Reading a nanobody interface on a DUF4183 domain

The surface in question belongs to a DUF4183 domain-containing protein and takes in strands, the loops beside them and a short helix. It is rich in threonine and serine, with a few aromatic side chains among them. The binder is a 122-residue nanobody, whose three binding loops are called CDR1, CDR2 and CDR3. Every structure and every effect on binding described here is computed rather than measured.

Target sequence, possibly one domain of the full protein: MAIIKPFLASRRFAATLSAGTGTGAAFAVAATSFTNDTGAAATAFPSSFAYYNLYINGVLQTGDTSTITTTNVTIPGGDALDGATPILIEFVIT

Starting nanobody: QVQLQESGGGLVQAGGSLRLSCAASGRTFSIANMGWFRQAPGKEREFVAAVDWRSGITYNADSVKGRFTISRDNAKNTVSLQMNSLKPEDTAVYYCAAEEPIRRSGPLFQYWGQGTQVTVSS

The two are predicted to dock like this:
Amino acid sequence: MAIIKPFLASRRFAATLSAGTGTGAAFAVAATSFTNDTGAAATAFPSSFAYYNLYINGVLQTGDTSTITTTNVTIPGGDALDGATPILIEFVIT
Amino acid sequence: QVQLQESGGGLVQAGGSLRLSCAASGRTFSIANMGWFRQAPGKEREFVAAVDWRSGITYNADSVKGRFTISRDNAKNTVSLQMNSLKPEDTAVYYCAAEEPIRRSGPLFQYWGQGTQVTVSS
Repeated sequence: MAIIKPFLASRRFAATLSAGTGTGAAFAVAATSFTNDTGAAATAFPSSFAYYNLYINGVLQTGDTSTITTTNVTIPGGDALDGATPILIEFVIT
Repeated sequence: QVQLQESGGGLVQAGGSLRLSCAASGRTFSIANMGWFRQAPGKEREFVAAVDWRSGITYNADSVKGRFTISRDNAKNTVSLQMNSLKPEDTAVYYCAAEEPIRRSGPLFQYWGQGTQVTVSS
């Protein structure tokens, strides 16, 4: 009987809310506005992952506070927060 | 649910052009992005291009920048991929894909077409 260890990897993307566009429920930050783990500008978010974690000013957000596509993260109400507020998205990849 | 149908694939000589089209039908009102992936024999499926359905902003993989142009027609719920300056390396099955925004877990592109073959001969 063989036991296979689970594989997990992390992909992280960093930006500030000043990079966002839109207002209210439509407020979103484009994936291309994030810096990835290599320090380079991202081109897209991973299209497959187990889950993502969004941190706003270092505080982990519950899943109901954002939605995500390969090209942006939507954060309703983020336009009311200070633009220098850092955000981080961690994708957990299996 | 959303159904996607590709058209426009075929055989073309290197340096040539081809235009792929993809029609979306069904419950299309929640689609955020539509785009194209491709898979060459023995390789993993790779992202080619996508367009944000509402804003029209486009995203291209580095390997096709300057050669491929994605465009949308919201009235017809279609997306097209204009492929210019084709190379043998572009030979693959091309898949139309669509995504809705998600909370928590993936995959992001949830809807897929059956694929259309593009073959670029030298």

Residues are numbered sequentially along each chain, not by an antibody convention, and belong to the binder unless marked as the target's. Each trial alters the reference, meaning the best design so far, and its substitutions carry forward only if predicted binding improves.

Trial 1. The variant has glutamate in place of Asp52 in CDR2 and valine in place of Ile102 in CDR3. The starting design has no reliable pose, so the old residues have no assignable contacts. Would dropping this variant mean missing a better binder? Prediction: yes, it binds far better and becomes the reference. Glu52 rests against target Thr71 and hydrogen-bonds to it, while Val102 pairs backbone to backbone with target Ile68. Longer reach at 52 or less bulk at 102 could help, but this trial cannot separate them.

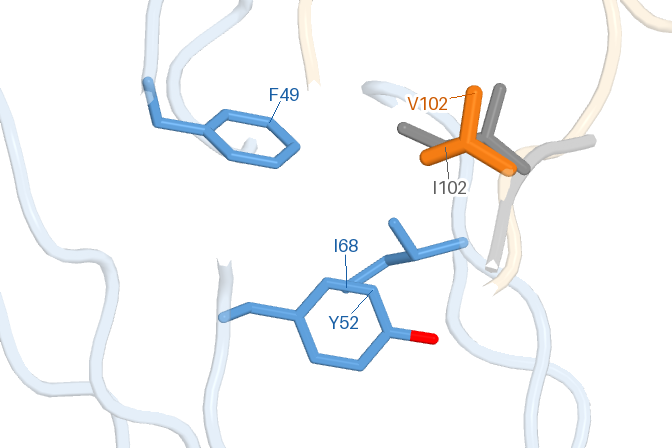
Valine in place of Ile102 near target Phe49, Tyr52 and Ile68, with the old side chain gray, the new one orange and target residues blue. Here and below, any dashes link polar atoms that lie close in one sampled model; the discussion ignores those that don't recur across predictions.

Trial 2. Next come valine in place of Tyr59 in CDR2 and aspartate in place of Glu99 in CDR3. Tyr59 leans on target Thr71; Glu99 lies against target Thr69 and Thr70, hydrogen-bonding to the latter's side chain and backbone. How would a binder carrying both fare? Prediction: far worse than the reference. No dependable pose emerges. Both side chains are shorter and may fall short of the threonines, though either could be responsible.

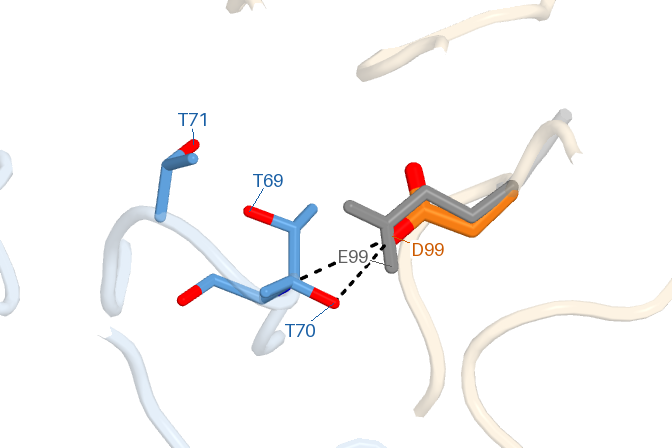
Aspartate in place of Glu99, with target Thr69, Thr70 and Thr71.

Trial 3. This variant puts glutamate in place of Val102, whose backbone bonds to target Ile68. Is binding preserved? Prediction: no, it is greatly reduced. The nanobody no longer settles into a clear position. Glutamate could make the same backbone bond, so the likely trouble is its charge, which would sit near the target's hydrophobic Phe49 and Ile68.

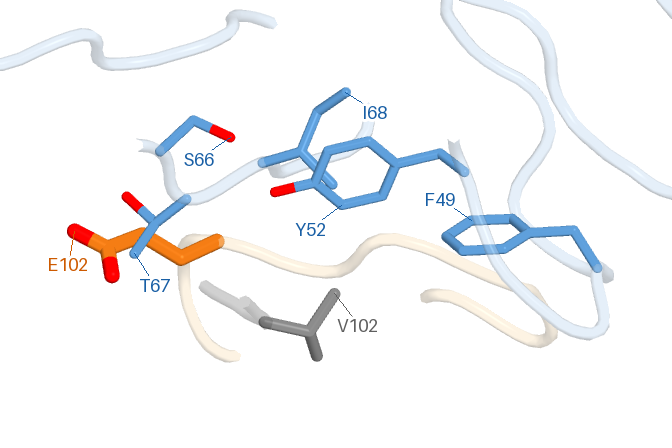
Glutamate in place of Val102, overlaid on the reference pose near target Phe49, Tyr52 and Ile68.

Trial 4. Consider asparagine in place of Ser105, a CDR3 residue that only grazes target Phe49, Ala50 and Tyr51. Would setting it aside cost us a better binder? Prediction: no, it binds about the same, and serine stays. Asparagine brushes the same three residues, and Arg104 picks up contact with target Gly63. One small polar side chain seems to offer as little here as another.

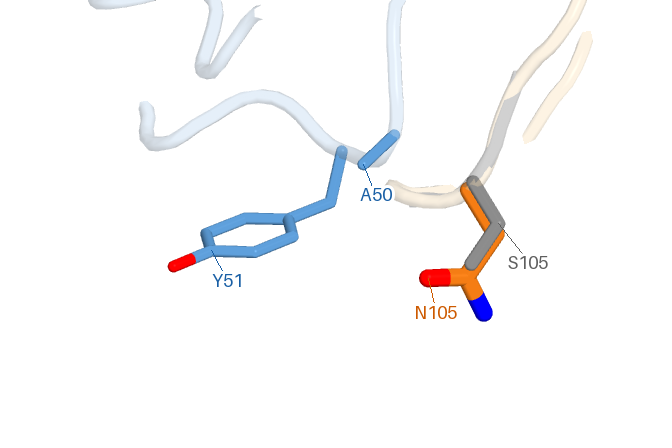
Asparagine in place of Ser105, with target Ala50 and Tyr51.

Trial 5. Now try tyrosine in place of Ser105, starting from the same glancing contacts. How would the binder fare? Prediction: far better than the reference, which it replaces. Tyr105 packs against target Tyr51, Arg103 gains a hydrogen bond to the backbone of target Ser66, and Arg104 meets target Gly63. That last contact also appears with asparagine, so the likelier source of the gain is the meeting of two aromatic rings, which may also steady the loop.

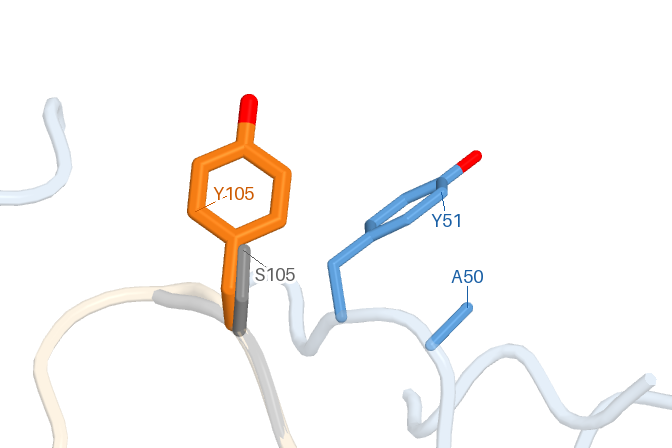
Tyrosine in place of Ser105, with target Ala50 and Tyr51.

Trial 6. Take isoleucine in place of Tyr105, the residue lying against target Tyr51. Does binding hold up? Prediction: no, it is reduced. Isoleucine only skims target Phe49, Ala50 and Tyr51, as serine and asparagine do. Hydrophobicity alone appears insufficient, and the reach and flat face of a ring probably matter.

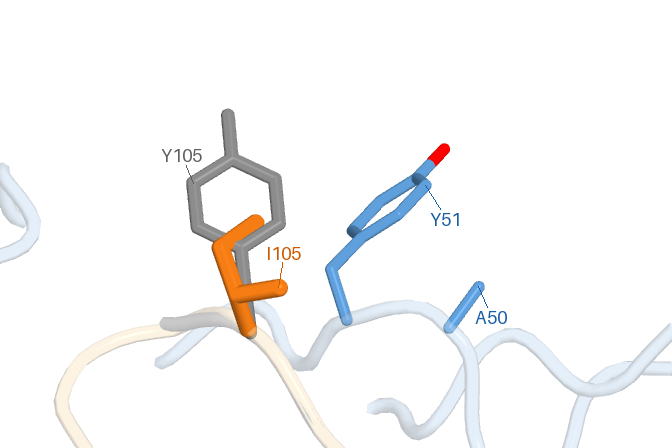
Isoleucine in place of Tyr105, with target Ala50 and Tyr51.

Trial 7. Here the substitution is arginine in place of Glu99, which touches target Thr69 and hydrogen-bonds to target Thr70. Would leaving it out mean missing a better binder? Prediction: no, binding declines sharply. The complex has no trustworthy pose. A carboxylate accepts hydrogen bonds, whereas arginine's larger, positive tip donates them, so it probably cannot serve the same partners.

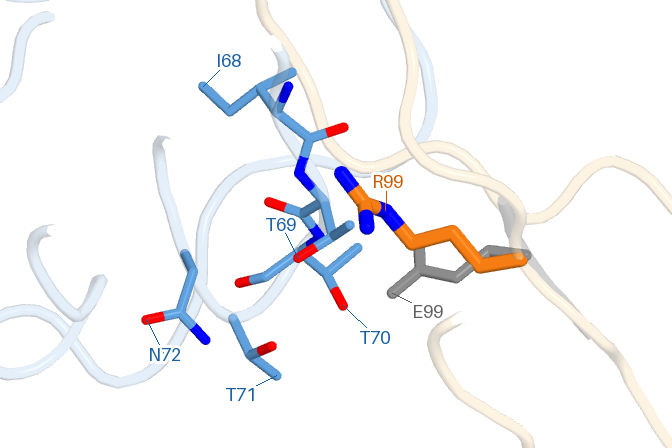
Arginine in place of Glu99, overlaid on the reference pose beside target Ile68 through Asn72.

Trial 8. Suppose the binder has tyrosine in place of Phe109, a CDR3 residue resting on target Thr70. How would it compare? Prediction: better than the reference, and it takes over that role. The ring still rests on target Thr70, and no new bond appears, so the contacts do not explain the gain. The added hydroxyl may simply suit these polar surroundings.

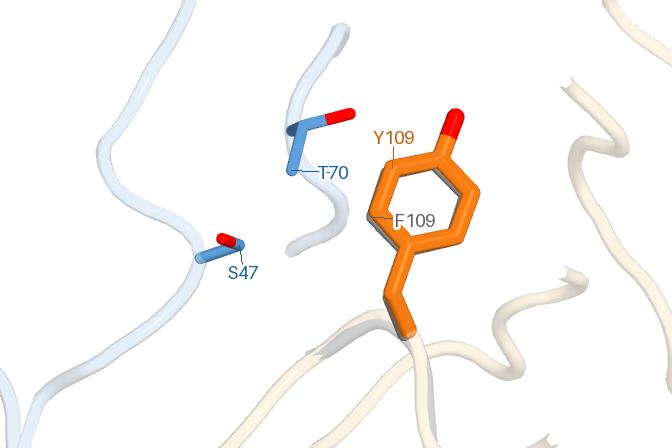
Tyrosine in place of Phe109, with target Ser47 and Thr70.

Trial 9. This time there is phenylalanine in place of Pro101, which sits in CDR3 against target Thr69. Is binding preserved? Prediction: no, it is greatly reduced. Phenylalanine touches target Thr67 as well as Thr69, so extra contact is no guarantee of a better design. Proline restricts the backbone, and it may be holding CDR3 in a shape that fits the target strand.

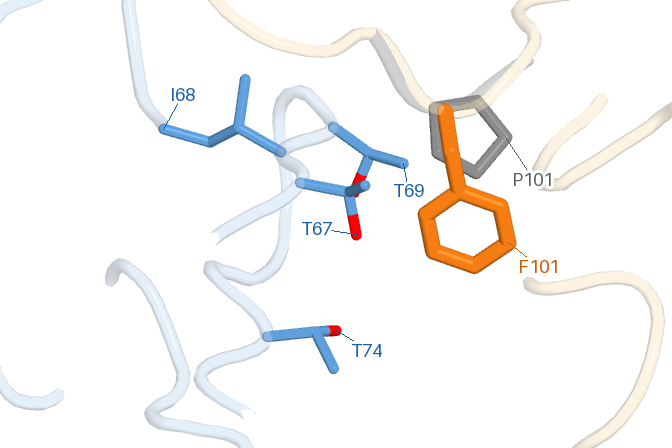
Phenylalanine in place of Pro101, with target Thr67, Ile68, Thr69 and Thr74.

Trial 10. The variant has asparagine in place of Leu108. This CDR3 leucine bonds backbone to backbone with target Ser47 and nestles among target Ser47, Phe49, Ile68, Thr69 and Thr70. Would dropping the variant forfeit a better binder? Prediction: no, binding declines. The backbone bond survives, but packing shrinks to target Ser47 and Thr69, and Glu52 loses a hydrogen bond that the reference makes to target Asn72. A polar amide probably suits this partly hydrophobic patch poorly.

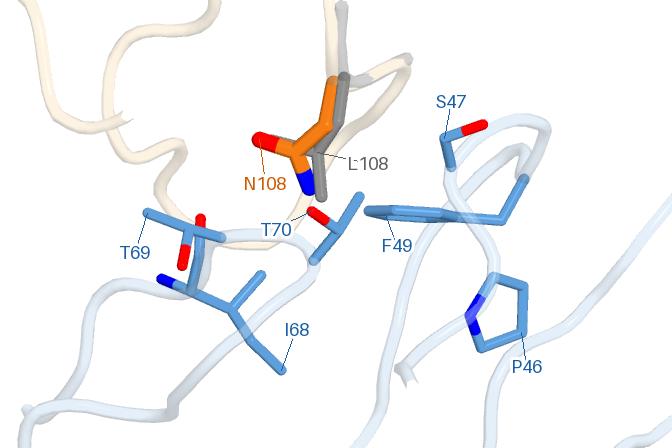
Asparagine in place of Leu108, with target Ser47, Phe49, Ile68, Thr69 and Thr70.

Trial 11. Two substitutions arrive together, leucine in place of Glu99 and serine in place of Val102. The old residues hydrogen-bond to target Thr70 and the backbone of target Ile68, respectively. How would this binder fare? Prediction: far worse than the reference. No convincing pose is found. Leucine's side chain cannot hydrogen-bond and serine offers less nonpolar surface than valine, but the share of each is unknown.

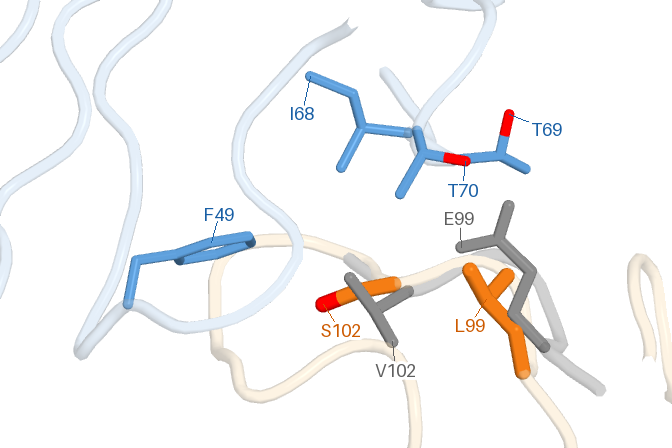
Leucine in place of Glu99 and serine in place of Val102, with target Phe49, Ile68, Thr69 and Thr70.

Trial 12. Consider tryptophan in place of Tyr59, which leans on target Thr71. Is binding maintained? Prediction: no, it is reduced. Tryptophan leans on the same threonine, but Glu52 loses its hydrogen bond there. The larger ring may disturb the arrangement of CDR2 around their shared partner.

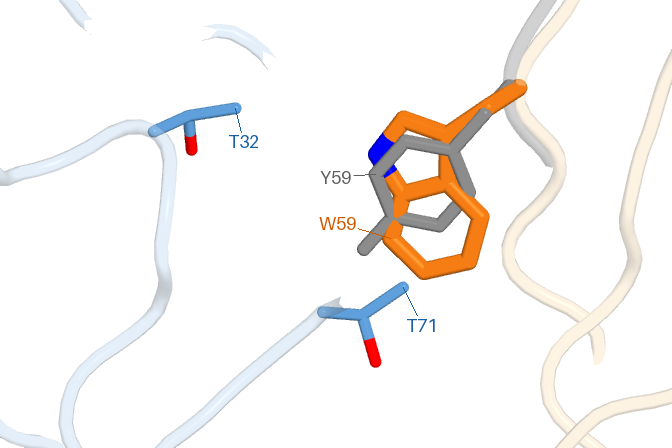
Tryptophan in place of Tyr59, with target Thr32 and Thr71.

Trial 13. Aspartate in place of Glu99 now appears alone, changing the residue that packs against target Thr69 and Thr70 and bonds to the latter. Would discarding it mean missing a better binder? Prediction: no, binding declines sharply. Aspartate keeps the hydrogen bonds to target Thr70 but gives up the packing, and Glu52 lets go of target Asn72. Charge alone seems insufficient: with one methylene fewer, the binder may have to shift to make those bonds. This substitution could account for trial 2, leaving valine at 59 unjudged.

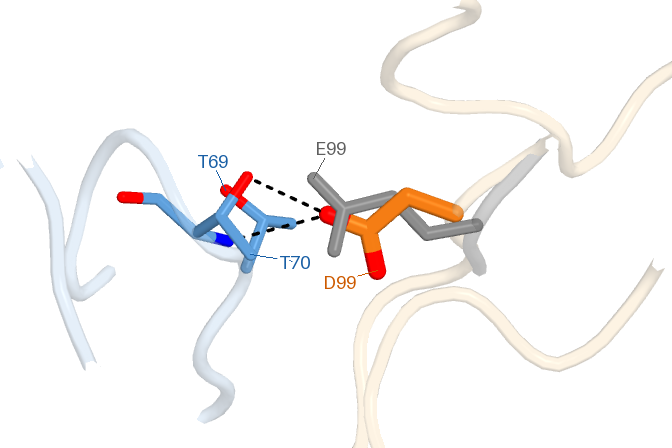
Aspartate in place of Glu99, with target Thr69 and Thr70.

Trial 14. Next is glycine in place of Arg103, a CDR3 residue that lies along target Thr67 and hydrogen-bonds to the backbones of target Asp64 and Ser66. How would the binder do? Prediction: worse than the reference. Glycine makes a backbone hydrogen bond to target Tyr52, but Arg104 loses its own such bond and its contact with target Gly63, and Glu52 releases target Asn72. Arginine probably tethers the loop to the helix and adjoining loop, a link that flexible glycine cannot supply.

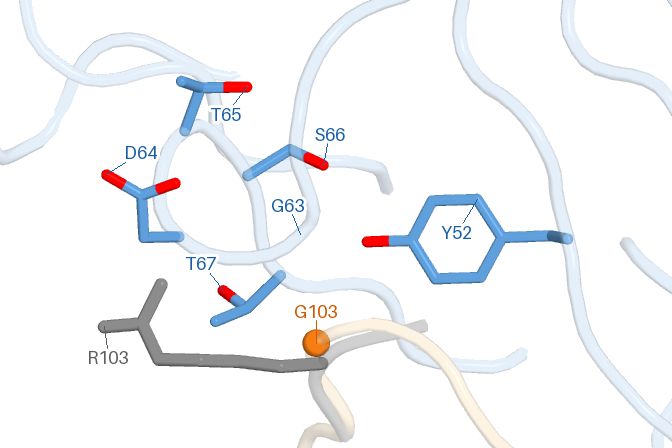
Glycine in place of Arg103, with target Tyr52 and Gly63 through Thr67.

Trial 15. This variant pairs tyrosine in place of Glu99 with leucine in place of Arg104. Glu99 grips target Thr70, while Arg104 packs against target Tyr51 and Gly63 and hydrogen-bonds to target Tyr52 and Asn53. Is binding preserved? Prediction: no, it is greatly reduced. The model gives no reliable pose. Both substitutions remove a charged, hydrogen-bonding group, and since position 99 already looks sensitive, leucine's own effect is unclear.

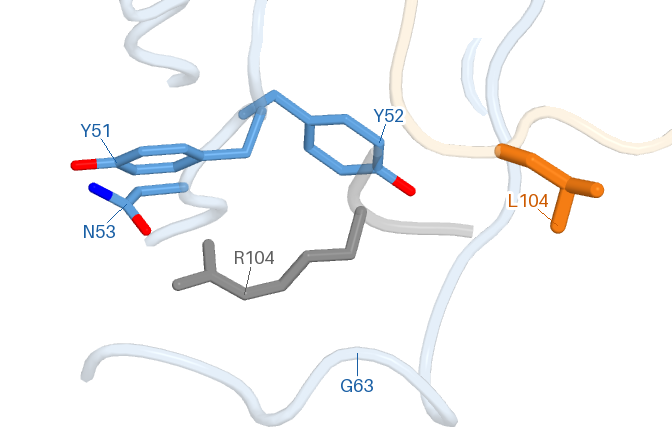
Leucine in place of Arg104, overlaid on the reference pose near target Tyr51, Tyr52, Asn53 and Gly63.

Trial 16. Try arginine in place of Tyr109, whose ring rests on target Thr70. Would passing over it cost us a better binder? Prediction: no, binding declines sharply. Arginine finds no lasting contact, and Pro101 comes away from target Thr69, although Val102 now touches target Phe49. Phenylalanine and tyrosine both cover target Thr70, suggesting that a ring provides support that a flexible, charged chain does not.

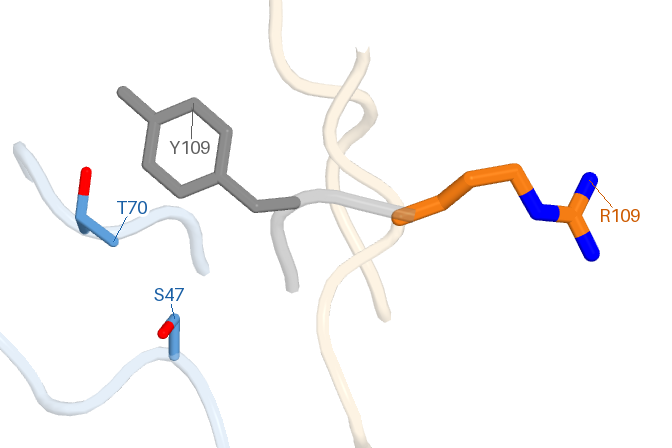
Arginine in place of Tyr109, with target Ser47 and Thr70.

Trial 17. The binder receives arginine in place of Asn33 in CDR1 and aspartate in place of Tyr109. Asn33 hydrogen-bonds to target Thr71, and Tyr109 covers target Thr70. How would it fare? Prediction: far worse than the reference. Its placement on the target becomes uncertain. Losing the ring at 109 may be enough, and arginine may also crowd the threonine loop, but neither substitution is tested alone.

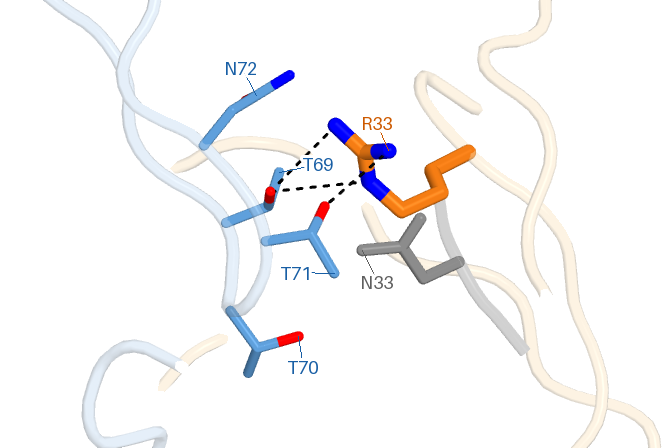
Arginine in place of Asn33, with target Thr69 through Asn72.

Trial 18. Take threonine in place of Leu108, which pairs with the backbone of target Ser47 and fills the space beside target Phe49, Ile68, Thr69 and Thr70. Does binding survive intact? Prediction: no, it is greatly reduced. The backbone bond remains, but packing against target Ser47 and Thr70 is gone. Tyr109 now touches target Ser47, and Glu52 loses target Asn72. Like asparagine, threonine is probably too small and polar to fill leucine's place.

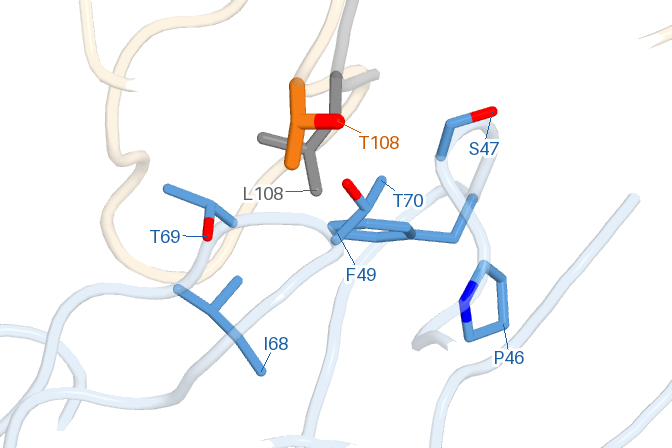
Threonine in place of Leu108, with target Ser47, Phe49, Ile68, Thr69 and Thr70.

Trial 19. Two starting residues return, aspartate in place of Glu52 and serine in place of Tyr105. Glu52 hydrogen-bonds to target Thr71 and Asn72, and Tyr105 lies against target Tyr51. Would dropping this variant mean missing a better binder? Prediction: no, binding declines sharply. Aspartate makes no stable contact, serine only grazes the surface, and Arg103 loses its bond to target Ser66. Trial 5 suggests that the missing ring matters; aspartate also looks too short, though its cost is not isolated.

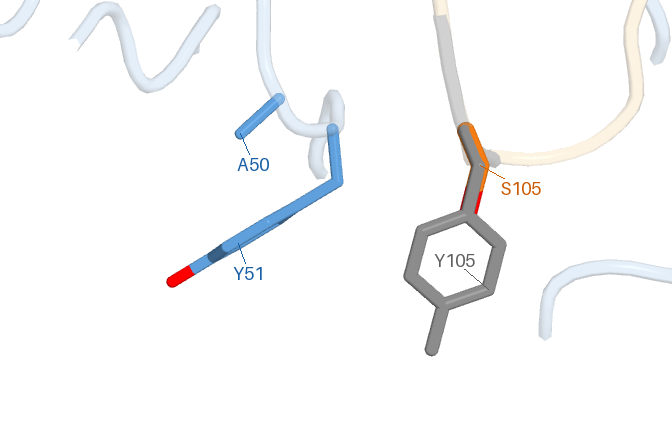
Serine in place of Tyr105, with target Ala50 and Tyr51.

The best design overall is the reference from trial 8, which differs from the start by Glu52, Val102, Tyr105 and Tyr109. It has a confidently modelled interface and is predicted to bind far better than the starting nanobody.

Final nanobody: QVQLQESGGGLVQAGGSLRLSCAASGRTFSIANMGWFRQAPGKEREFVAAVEWRSGITYNADSVKGRFTISRDNAKNTVSLQMNSLKPEDTAVYYCAAEEPVRRYGPLYQYWGQGTQVTVSS

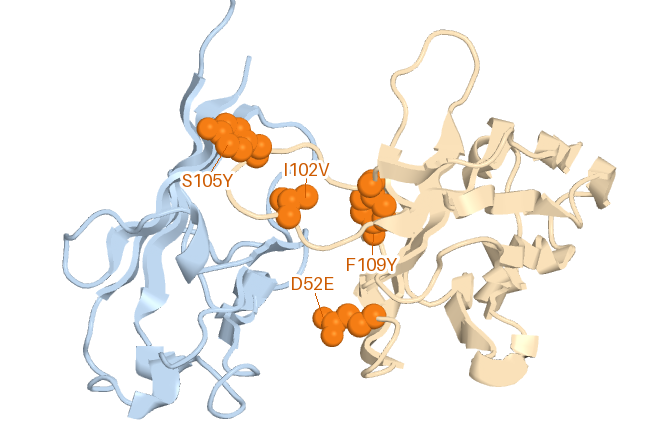
The whole final complex, with the target pale blue, the binder pale orange and the side chains that differ from the start as orange spheres.

What does this target want from a binder? The predictions favor a CDR3 that meets it backbone to backbone, with Val102 on target Ile68, Arg104 on target Tyr52, Gly106 on target Ala50 and Leu108 on target Ser47. Around that frame they favor glutamate at 99 for both its length and its hydrogen bonds, proline at 101, a small nonpolar residue at 102, arginine at 103 and a full-sized hydrophobic side chain at 108. Aromatic rings suit 105 and 109, with tyrosine the best tried at each.

Outside CDR3, Asn33, Glu52 and Tyr59 converge on target Thr71. The evidence for Asn33, Glu52 and CDR3's Arg104 rests on contacts and paired substitutions, and Gly106 is untested. The predictions argue against shortening Glu99 or reversing its charge, placing glutamate at 102 or arginine at 109, putting small polar residues at 108, stripping the side chain from 103, and adding bulk at 59 or 101.